Engineer: The target is an H-type lectin domain-containing protein from Aeromonas, possibly just one domain of it, and the binder is a nanobody.

Target sequence: YRIGNCQSGMWKGVEKSLVLTGFATTNCVSWLDASQGICKIVPYVDIYFDESFSEPPNITASLSLPFPATTCSENVLDWFGYSVSDITKDGFRLHGGSSPGGSGCGIAGDSVAISRFGWLATGKKK

Starting nanobody: EVQLVESGGGLVQAGGSLRLSCVASGITIRKNNMAWYRQPPGNERDWVATINLFETHYADSVKGRFTVSRDNAKNTLYLQMNSLEPEDTATYYCWDLNRNIWGQGTLVTVSS

Co-folded model of the target and the binder:
Amino acid sequence: YRIGNCQSGMWKGVEKSLVLTGFATTNCVSWLDASQGICKIVPYVDIYFDESFSEPPNITASLSLPFPATTCSENVLDWFGYSVSDITKDGFRLHGGSSPGGSGCGIAGDSVAISRFGWLATGKKK
Amino acid sequence: EVQLVESGGGLVQAGGSLRLSCVASGITIRKNNMAWYRQPPGNERDWVATINLFETHYADSVKGRFTVSRDNAKNTLYLQMNSLEPEDTATYYCWDLNRNIWGQGTLVTVSS
Repeated sequence: YRIGNCQSGMWKGVEKSLVLTGFATTNCVSWLDASQGICKIVPYVDIYFDESFSEPPNITASLSLPFPATTCSENVLDWFGYSVSDITKDGFRLHGGSSPGGSGCGIAGDSVAISRFGWLATGKKK
Repeated sequence: EVQLVESGGGLVQAGGSLRLSCVASGITIRKNNMAWYRQPPGNERDWVATINLFETHYADSVKGRFTVSRDNAKNTLYLQMNSLEPEDTATYYCWDLNRNIWGQGTLVTVSS
């Protein structure tokens, strides 16, 4: 297909881009320690856009502060991870967790904490 | 501003019931990880229950007696407390884990 088409080569289409951003905190599907926001498996959250793209957008995310209340020292992180699924023009699912570091904050084993993410969706405006 | 405001505390006889409310303003709690904690007089805060979109978990000491729920239309978290015992006497706090925000608390006194 083409962006812009002219009957005499003069038609100019308008390519519109759309950038949406937001924050979301993931939820435990199965709690390991509900008093500290610790999950047995990677938590997720569904995100719905306030405005639709013309087609499914690209998604990026990063861990965001402040940490959800995992009772850990603020701003210290051992690791985090995320993935996205079910991307549509209207939203997506963010899977994401972390292991906050610092005094008294080590999360044992394979467990992960609920985590706050800043996300960016980029794509074509309808 | 973001606030959590607890209410519904008071004096109740052992075996009685109370329902606590936590009204949120400045933030929508419908999808948040939310909890109830309590602080008995002269003691540290104890975890009571946590709720999110998927399930609710309770401390062993309150299982079967307490129920957490939320009303999304009213942006309110509830704690239904049944079969109250003197050991349940405490200030009860609502906690939004997503933002690490506490309410001011509501006092529950259970008399024998």

How does it sit?

Analyst: The structures and changes in binding here are all computed, not measured. Numbering is sequential along each chain, not an antibody scheme. The nanobody sits mostly on loops. Its CDR1 and CDR2 gather around target Thr26 to Trp31, with CDR2 also reaching Ala34 and Tyr44. Framework Tyr37 and Trp47 meet target Ser35, while CDR3 touches target Thr25, Ala69 and Ile114.

Engineer: Binder Glu55, in CDR2, rests against target Trp31. Is Glu55Ser likely to hurt the interaction?

Analyst: Yes, it likely hurts it. The variant has no reliable placement on the target. Serine's shorter reach toward the ring may matter in this setting, but that is a tentative reading.

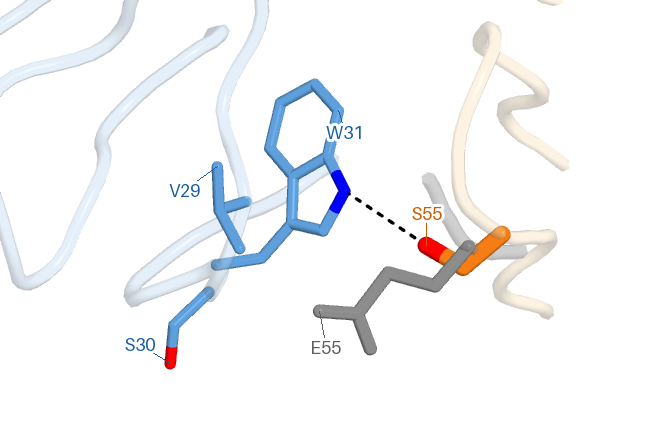
Glu55Ser near target Val29, Ser30 and Trp31, with the old side chain gray, the new one orange and target residues blue. These views use one predicted model apiece and draw its polar contacts as dashes; the description keeps to bonds found in a majority of the models.

Engineer: Thr50 in CDR2 touches target Trp31 and Ala34 and hydrogen-bonds to the Ala34 backbone. Is binding impaired by Thr50Ser?

Analyst: Yes, predicted binding is impaired, and the docking becomes uncertain. Serine keeps the hydroxyl but drops the methyl, which presumably fills space or holds that hydroxyl in position.

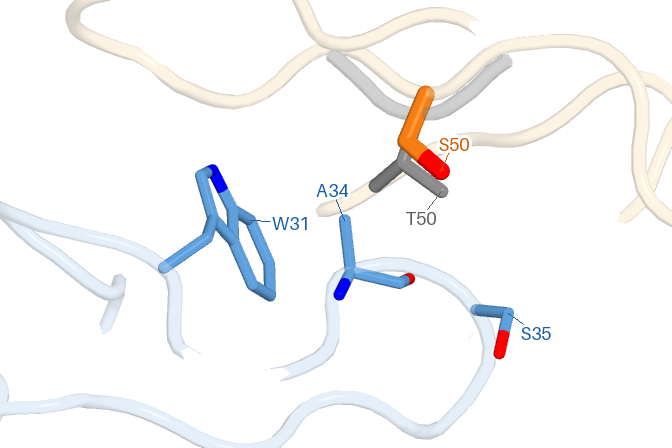
Thr50Ser, laid onto the earlier design's pose, with target Trp31, Ala34 and Ser35.

Engineer: His57 in CDR2 also lies against target Trp31 and Ala34. Is His57Tyr a favourable change?

Analyst: No, it is predicted to be unfavourable, with no dependable binding arrangement. Tyrosine's longer ring system may be too bulky for the space beside Trp31.

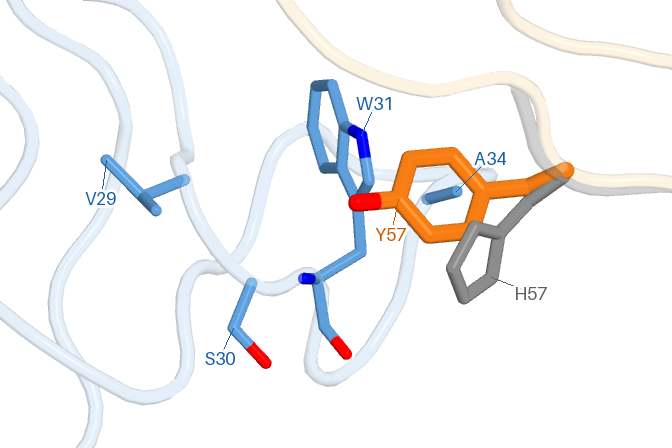
His57Tyr, laid onto the earlier design's pose, with target Val29, Ser30, Trp31 and Ala34.

Engineer: Asn98 in CDR3 contacts target Thr25, on a strand. Does Asn98Tyr cost us anything?

Analyst: Yes, some predicted binding is lost, and the variant's position is unclear. A large aromatic ring may fit poorly where a small amide meets the strand.

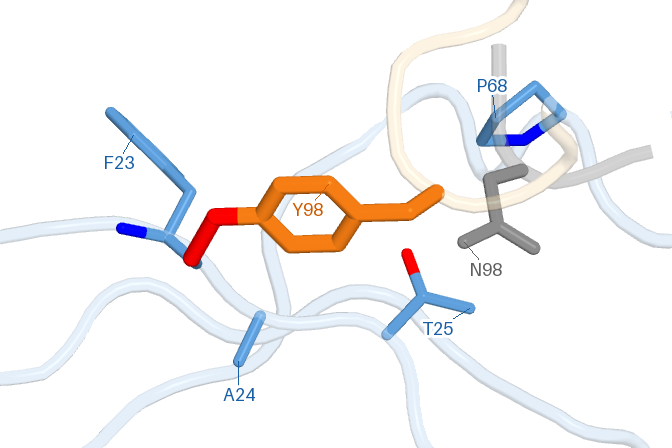
Asn98Tyr with target Phe23, Ala24, Thr25 and Pro68.

Engineer: Asn52 in CDR2 touches target Asn27 and Trp31 and hydrogen-bonds to the Cys28 backbone. Does Asn52Thr tend to improve or spoil binding?

Analyst: It tends to spoil it in the prediction, and no convincing complex emerges. Threonine is polar too, but it is shorter and branches near the backbone, so it probably cannot reproduce the amide's bond.

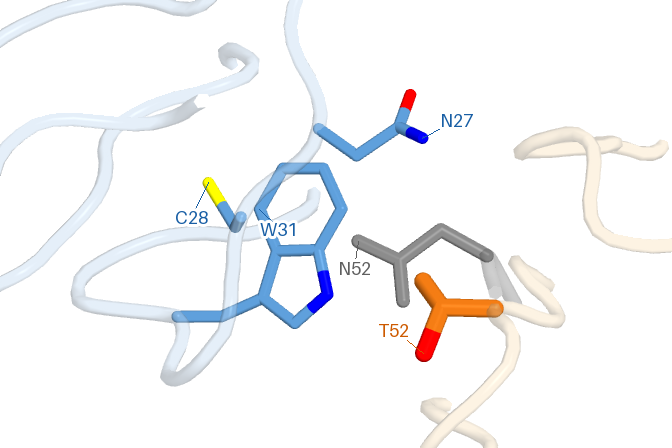
Asn52Thr with target Asn27, Cys28 and Trp31.

Engineer: Leu53 in CDR2 only grazes target Asn27. Is Leu53Ile likely to hurt?

Analyst: No, it should actually help, and this variant becomes the running best. Ile53 settles against target Asn27, and binder Asn33 gains a hydrogen bond to that same residue. Moving the branch closer to the backbone seems to give a snugger fit at the same size.

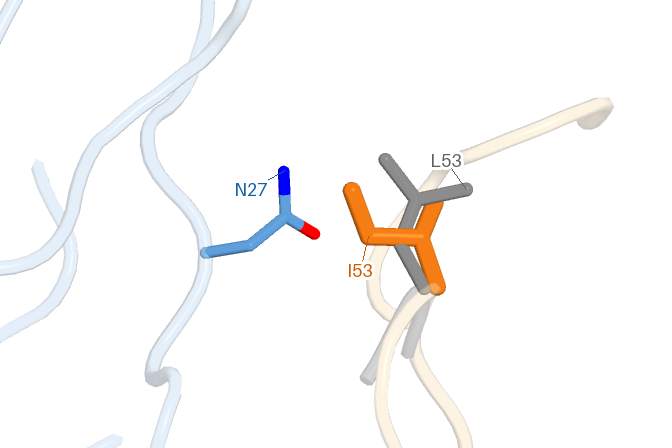
Leu53Ile beside target Asn27.

Engineer: Phe54 in CDR2 lies against target Asn27, Cys28, Val29 and Tyr44. Is binding impaired by Phe54Asp?

Analyst: Yes, predicted binding is severely impaired, with no trustworthy placement. Aspartate removes the broad ring and puts a charge against a partly nonpolar patch, where shedding water is likely to be costly.

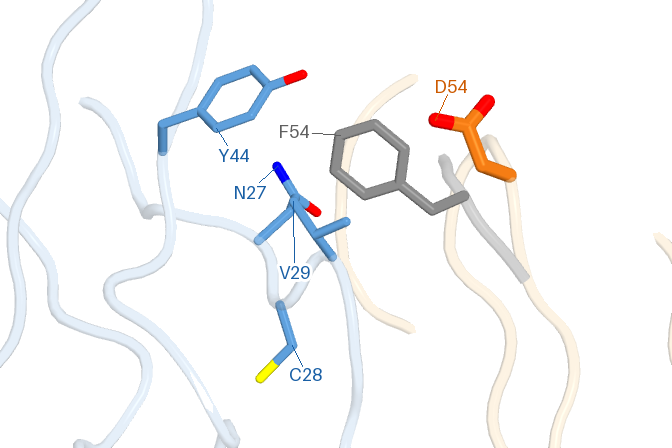
Phe54Asp, laid onto the earlier design's pose, with target Asn27, Cys28, Val29 and Tyr44.

Engineer: Is Phe54Ile, against that same patch, a favourable change?

Analyst: No, it is predicted to be strongly unfavourable, and the docking is again unresolved. Isoleucine is hydrophobic, so that property alone appears insufficient. The patch probably needs the ring's reach and flat face.

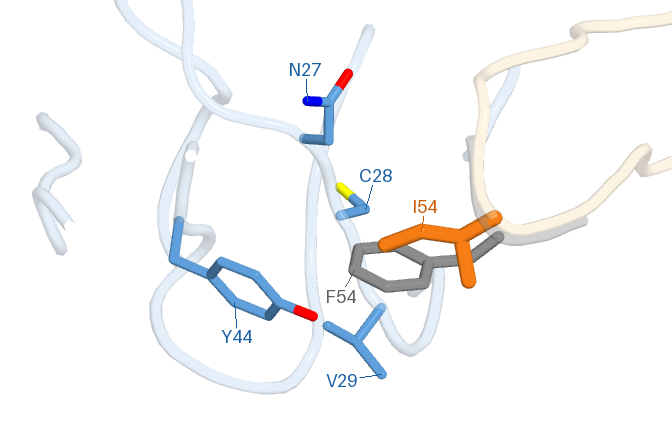
Phe54Ile with target Asn27, Cys28, Val29 and Tyr44.

Engineer: Back to binder His57, against target Trp31 and Ala34. Does His57Val cost us anything?

Analyst: No, it gains predicted binding and joins Ile53 in the running best. Val57 touches the same target residues, although binder Asn33 loses its hydrogen bond to target Asn27. Taken with the tyrosine result, this suggests that a compact, nonpolar side chain suits the spot.

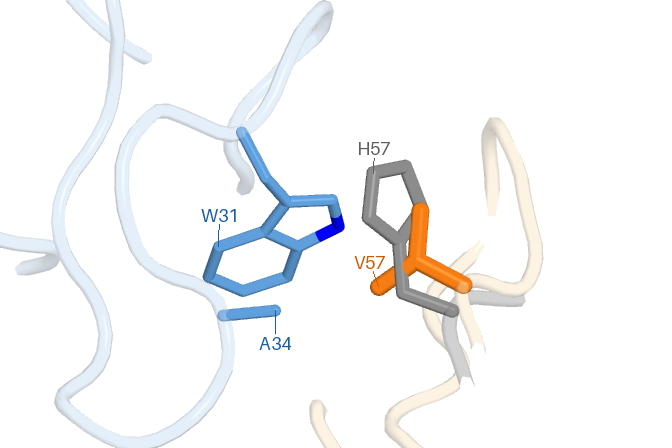
His57Val with target Trp31 and Ala34.

Engineer: Asn33 in CDR1 hydrogen-bonds to the backbone of target Thr26 and touches Trp31 and Ile114. Does Asn33Gln improve or spoil binding?

Analyst: It improves predicted binding by a large margin and is carried into the running best. Gln33 keeps those contacts, adds a hydrogen bond to the target's Cys28 backbone, and both touches and hydrogen-bonds to Asn27. The extra methylene probably lets the amide reach more partners along this loop.

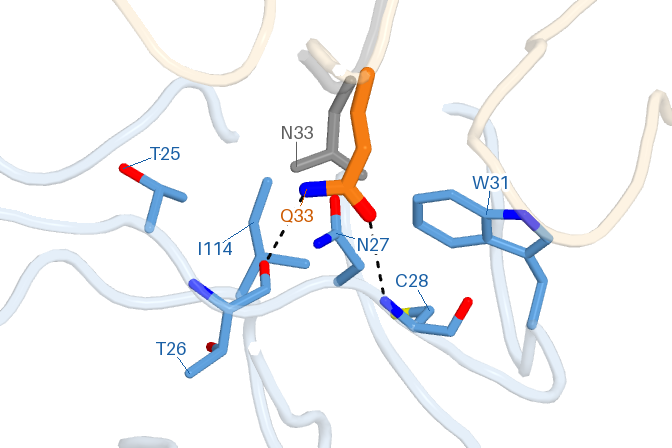
Asn33Gln with target Thr26, Asn27, Cys28, Trp31 and Ile114.

Engineer: Binder Gln33 now bonds to target Thr26, Asn27 and Cys28 and leans on Trp31 and Ile114. Is Gln33Ile likely to hurt?

Analyst: Yes, it likely hurts a great deal, leaving no credible docked arrangement. Isoleucine's side chain cannot hydrogen-bond, so it presumably covers the loop's polar groups without satisfying them.

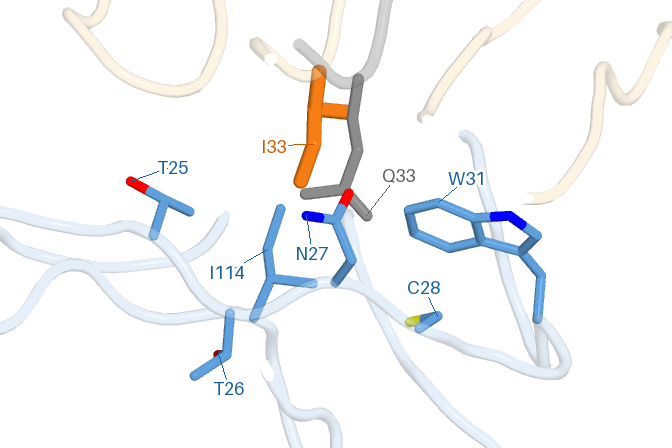
Gln33Ile with target Thr26, Asn27, Cys28, Trp31 and Ile114.

Engineer: Starting from that same glutamine and its contacts, is binding impaired by Gln33Thr?

Analyst: No, predicted binding is roughly preserved, and the running best keeps glutamine. Thr33 retains only the hydrogen bond to target Asn27 and the contact with Ile114. Elsewhere, binder Glu55 gains a hydrogen bond to target Trp31 and binder Val57 picks up Ala34, a contact that had lapsed with Gln33. Binder Leu97 loses its backbone bond and contact with target Ala69.

These shifts may offset one another. Glutamine and threonine both bond to Asn27, so that link may matter more than length itself.

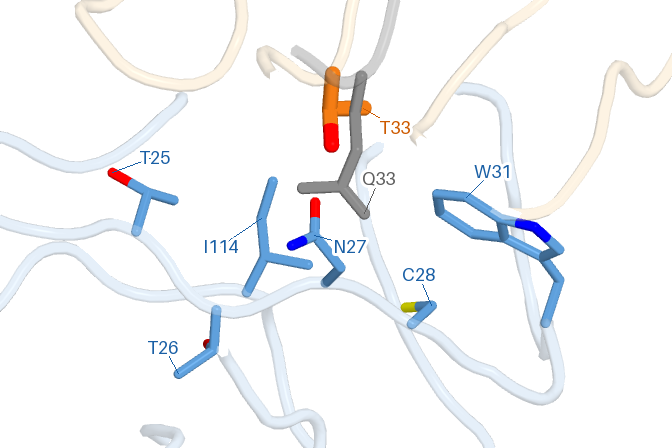
Gln33Thr with target Thr26, Asn27, Cys28, Trp31 and Ile114.

Engineer: Binder Glu55 still rests on target Trp31. Is Glu55Ser favourable in the current running best?

Analyst: It is predicted to be neutral, and Glu55 stays. Ser55 only brushes Trp31. The same replacement hurts the starting design, so the changes since then may make this contact dispensable, though no variant shows which is responsible.

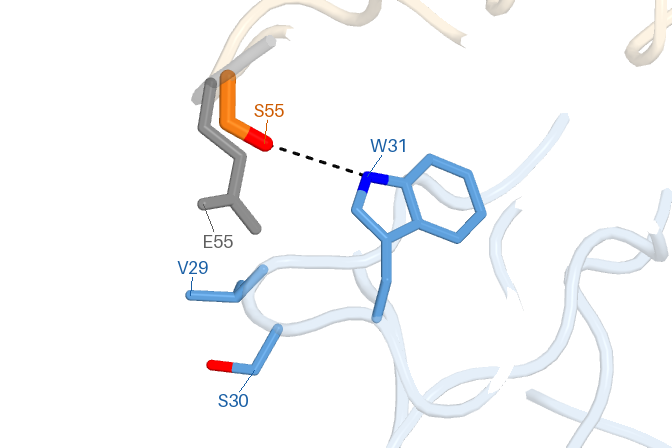
Glu55Ser in the running best, with target Val29, Ser30 and Trp31.

Engineer: Arg30 in CDR1 has no steady contact with the target. Does Arg30Lys cost us anything?

Analyst: No cost is predicted, but no clear gain either, so Arg30 stays. Lysine makes no lasting contact either, and exchanging positive side chains off the interface plausibly changes little.

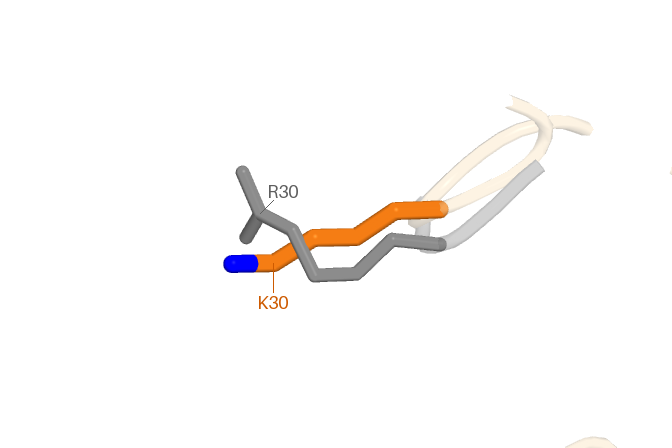
Arg30Lys, with no target residue close enough to be drawn.

Engineer: Asn100 in CDR3 touches target Ala69. Does Asn100Ile tend to improve or spoil binding?

Analyst: It spoils predicted binding badly. Ile100 contacts target Phe67 and Pro68 instead. Meanwhile, binder Leu97 loses its backbone hydrogen bond with target Ala69, and binder Thr50 no longer rests against Ala34. The new hydrophobic contact appears to come at the price of shifting CDR3 off its anchor.

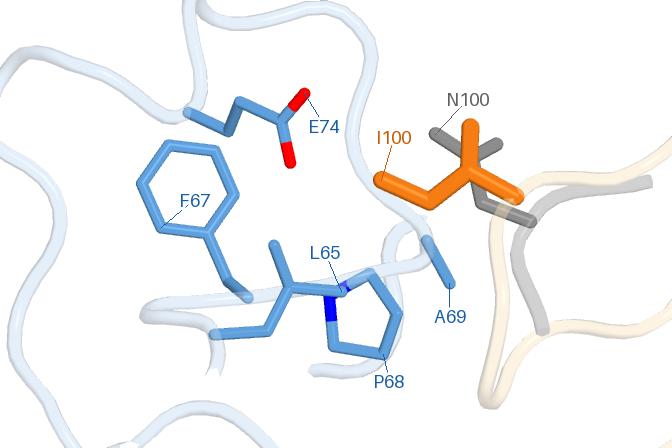
Asn100Ile with target Leu65, Phe67, Pro68, Ala69 and Glu74.

Engineer: Asp96, also in CDR3, makes no persistent target contact. Is Asp96Tyr likely to hurt?

Analyst: Yes, it likely hurts severely, although Tyr96 has no steady contact either. Binder Ile53 loses target Asn27, binder Val57 gains Ala34, and binder Arg99 comes against target Arg116, a like charge. The contacts don't fully explain so large a drop. Aspartate may help shape CDR3 from within.

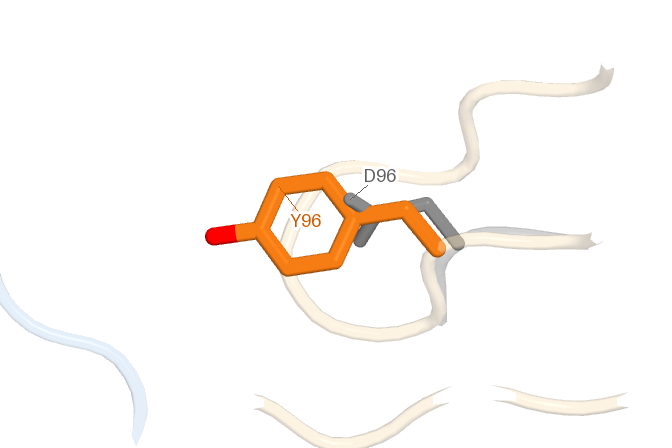
Asp96Tyr, with no target residue close enough to be drawn.

Engineer: Binder Asn52 still hydrogen-bonds to the target's Cys28 backbone and touches Trp31. Is binding impaired by Asn52Val?

Analyst: Yes, predicted binding is heavily impaired, and the variant finds no reliable seat. Valine's side chain cannot make that bond. Since threonine also fares worse, the amide's reach and geometry probably matter as well as its polarity.

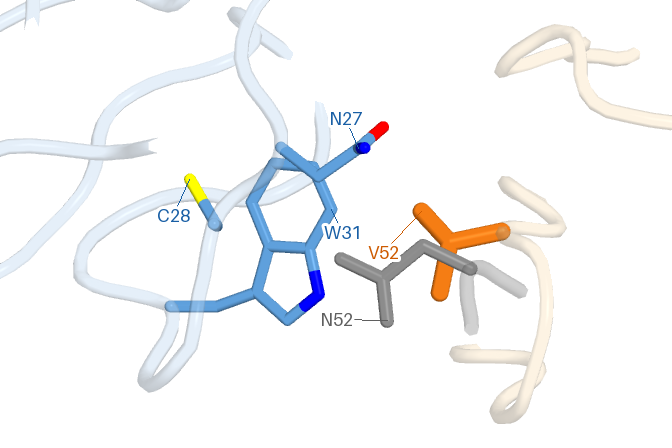
Asn52Val with target Asn27, Cys28 and Trp31.

Engineer: Which design is best overall?

Analyst: The one carrying Leu53Ile, His57Val and Asn33Gln. Its predicted binding is far better than that of the starting design, though the modelled interface is only moderately certain.

Final nanobody: EVQLVESGGGLVQAGGSLRLSCVASGITIRKNQMAWYRQPPGNERDWVATINIFETVYADSVKGRFTVSRDNAKNTLYLQMNSLEPEDTATYYCWDLNRNIWGQGTLVTVSS

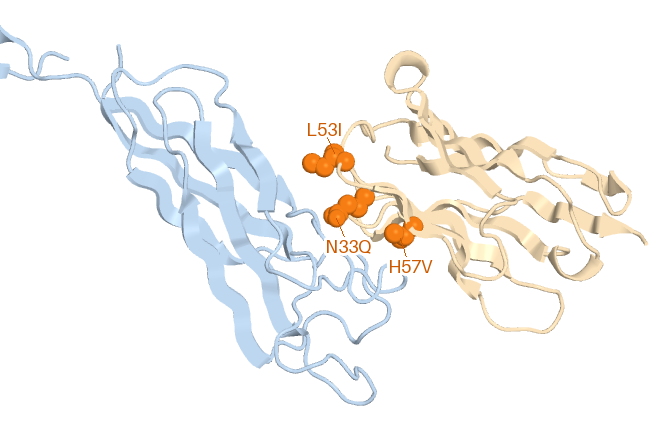
The whole final complex, with the target pale blue, the binder pale orange and the side chains that differ from the start as orange spheres.

Engineer: What does this target want from a binder?

Analyst: The predictions favour a close fit to the target loop from Thr26 to Trp31. Binder position 33 needs a side chain that can hydrogen-bond to target Asn27, with glutamine also reaching the loop's backbone and threonine doing about as well overall. Position 52 favours asparagine for the target's Cys28 backbone, and position 54 favours phenylalanine against Val29 and Tyr44. Compact, branched residues suit the surrounding positions: isoleucine at 53, and threonine at 50 and valine at 57 beside target Trp31.

In CDR3, the predictions favour keeping Asp96, Asn98 and Asn100, with Leu97 bonded to the backbone of target Ala69. Binder Tyr37, Trp47 and Trp95 also contribute contacts, but no variant tests them. Position 30 tolerates lysine, while position 55 tolerates serine only in the improved design.

The replacements to avoid are purely nonpolar ones at 33, 52 and 100, tyrosine at 57, 96 and 98, and those that remove the ring at 54, the amide at 52 or the methyl at 50.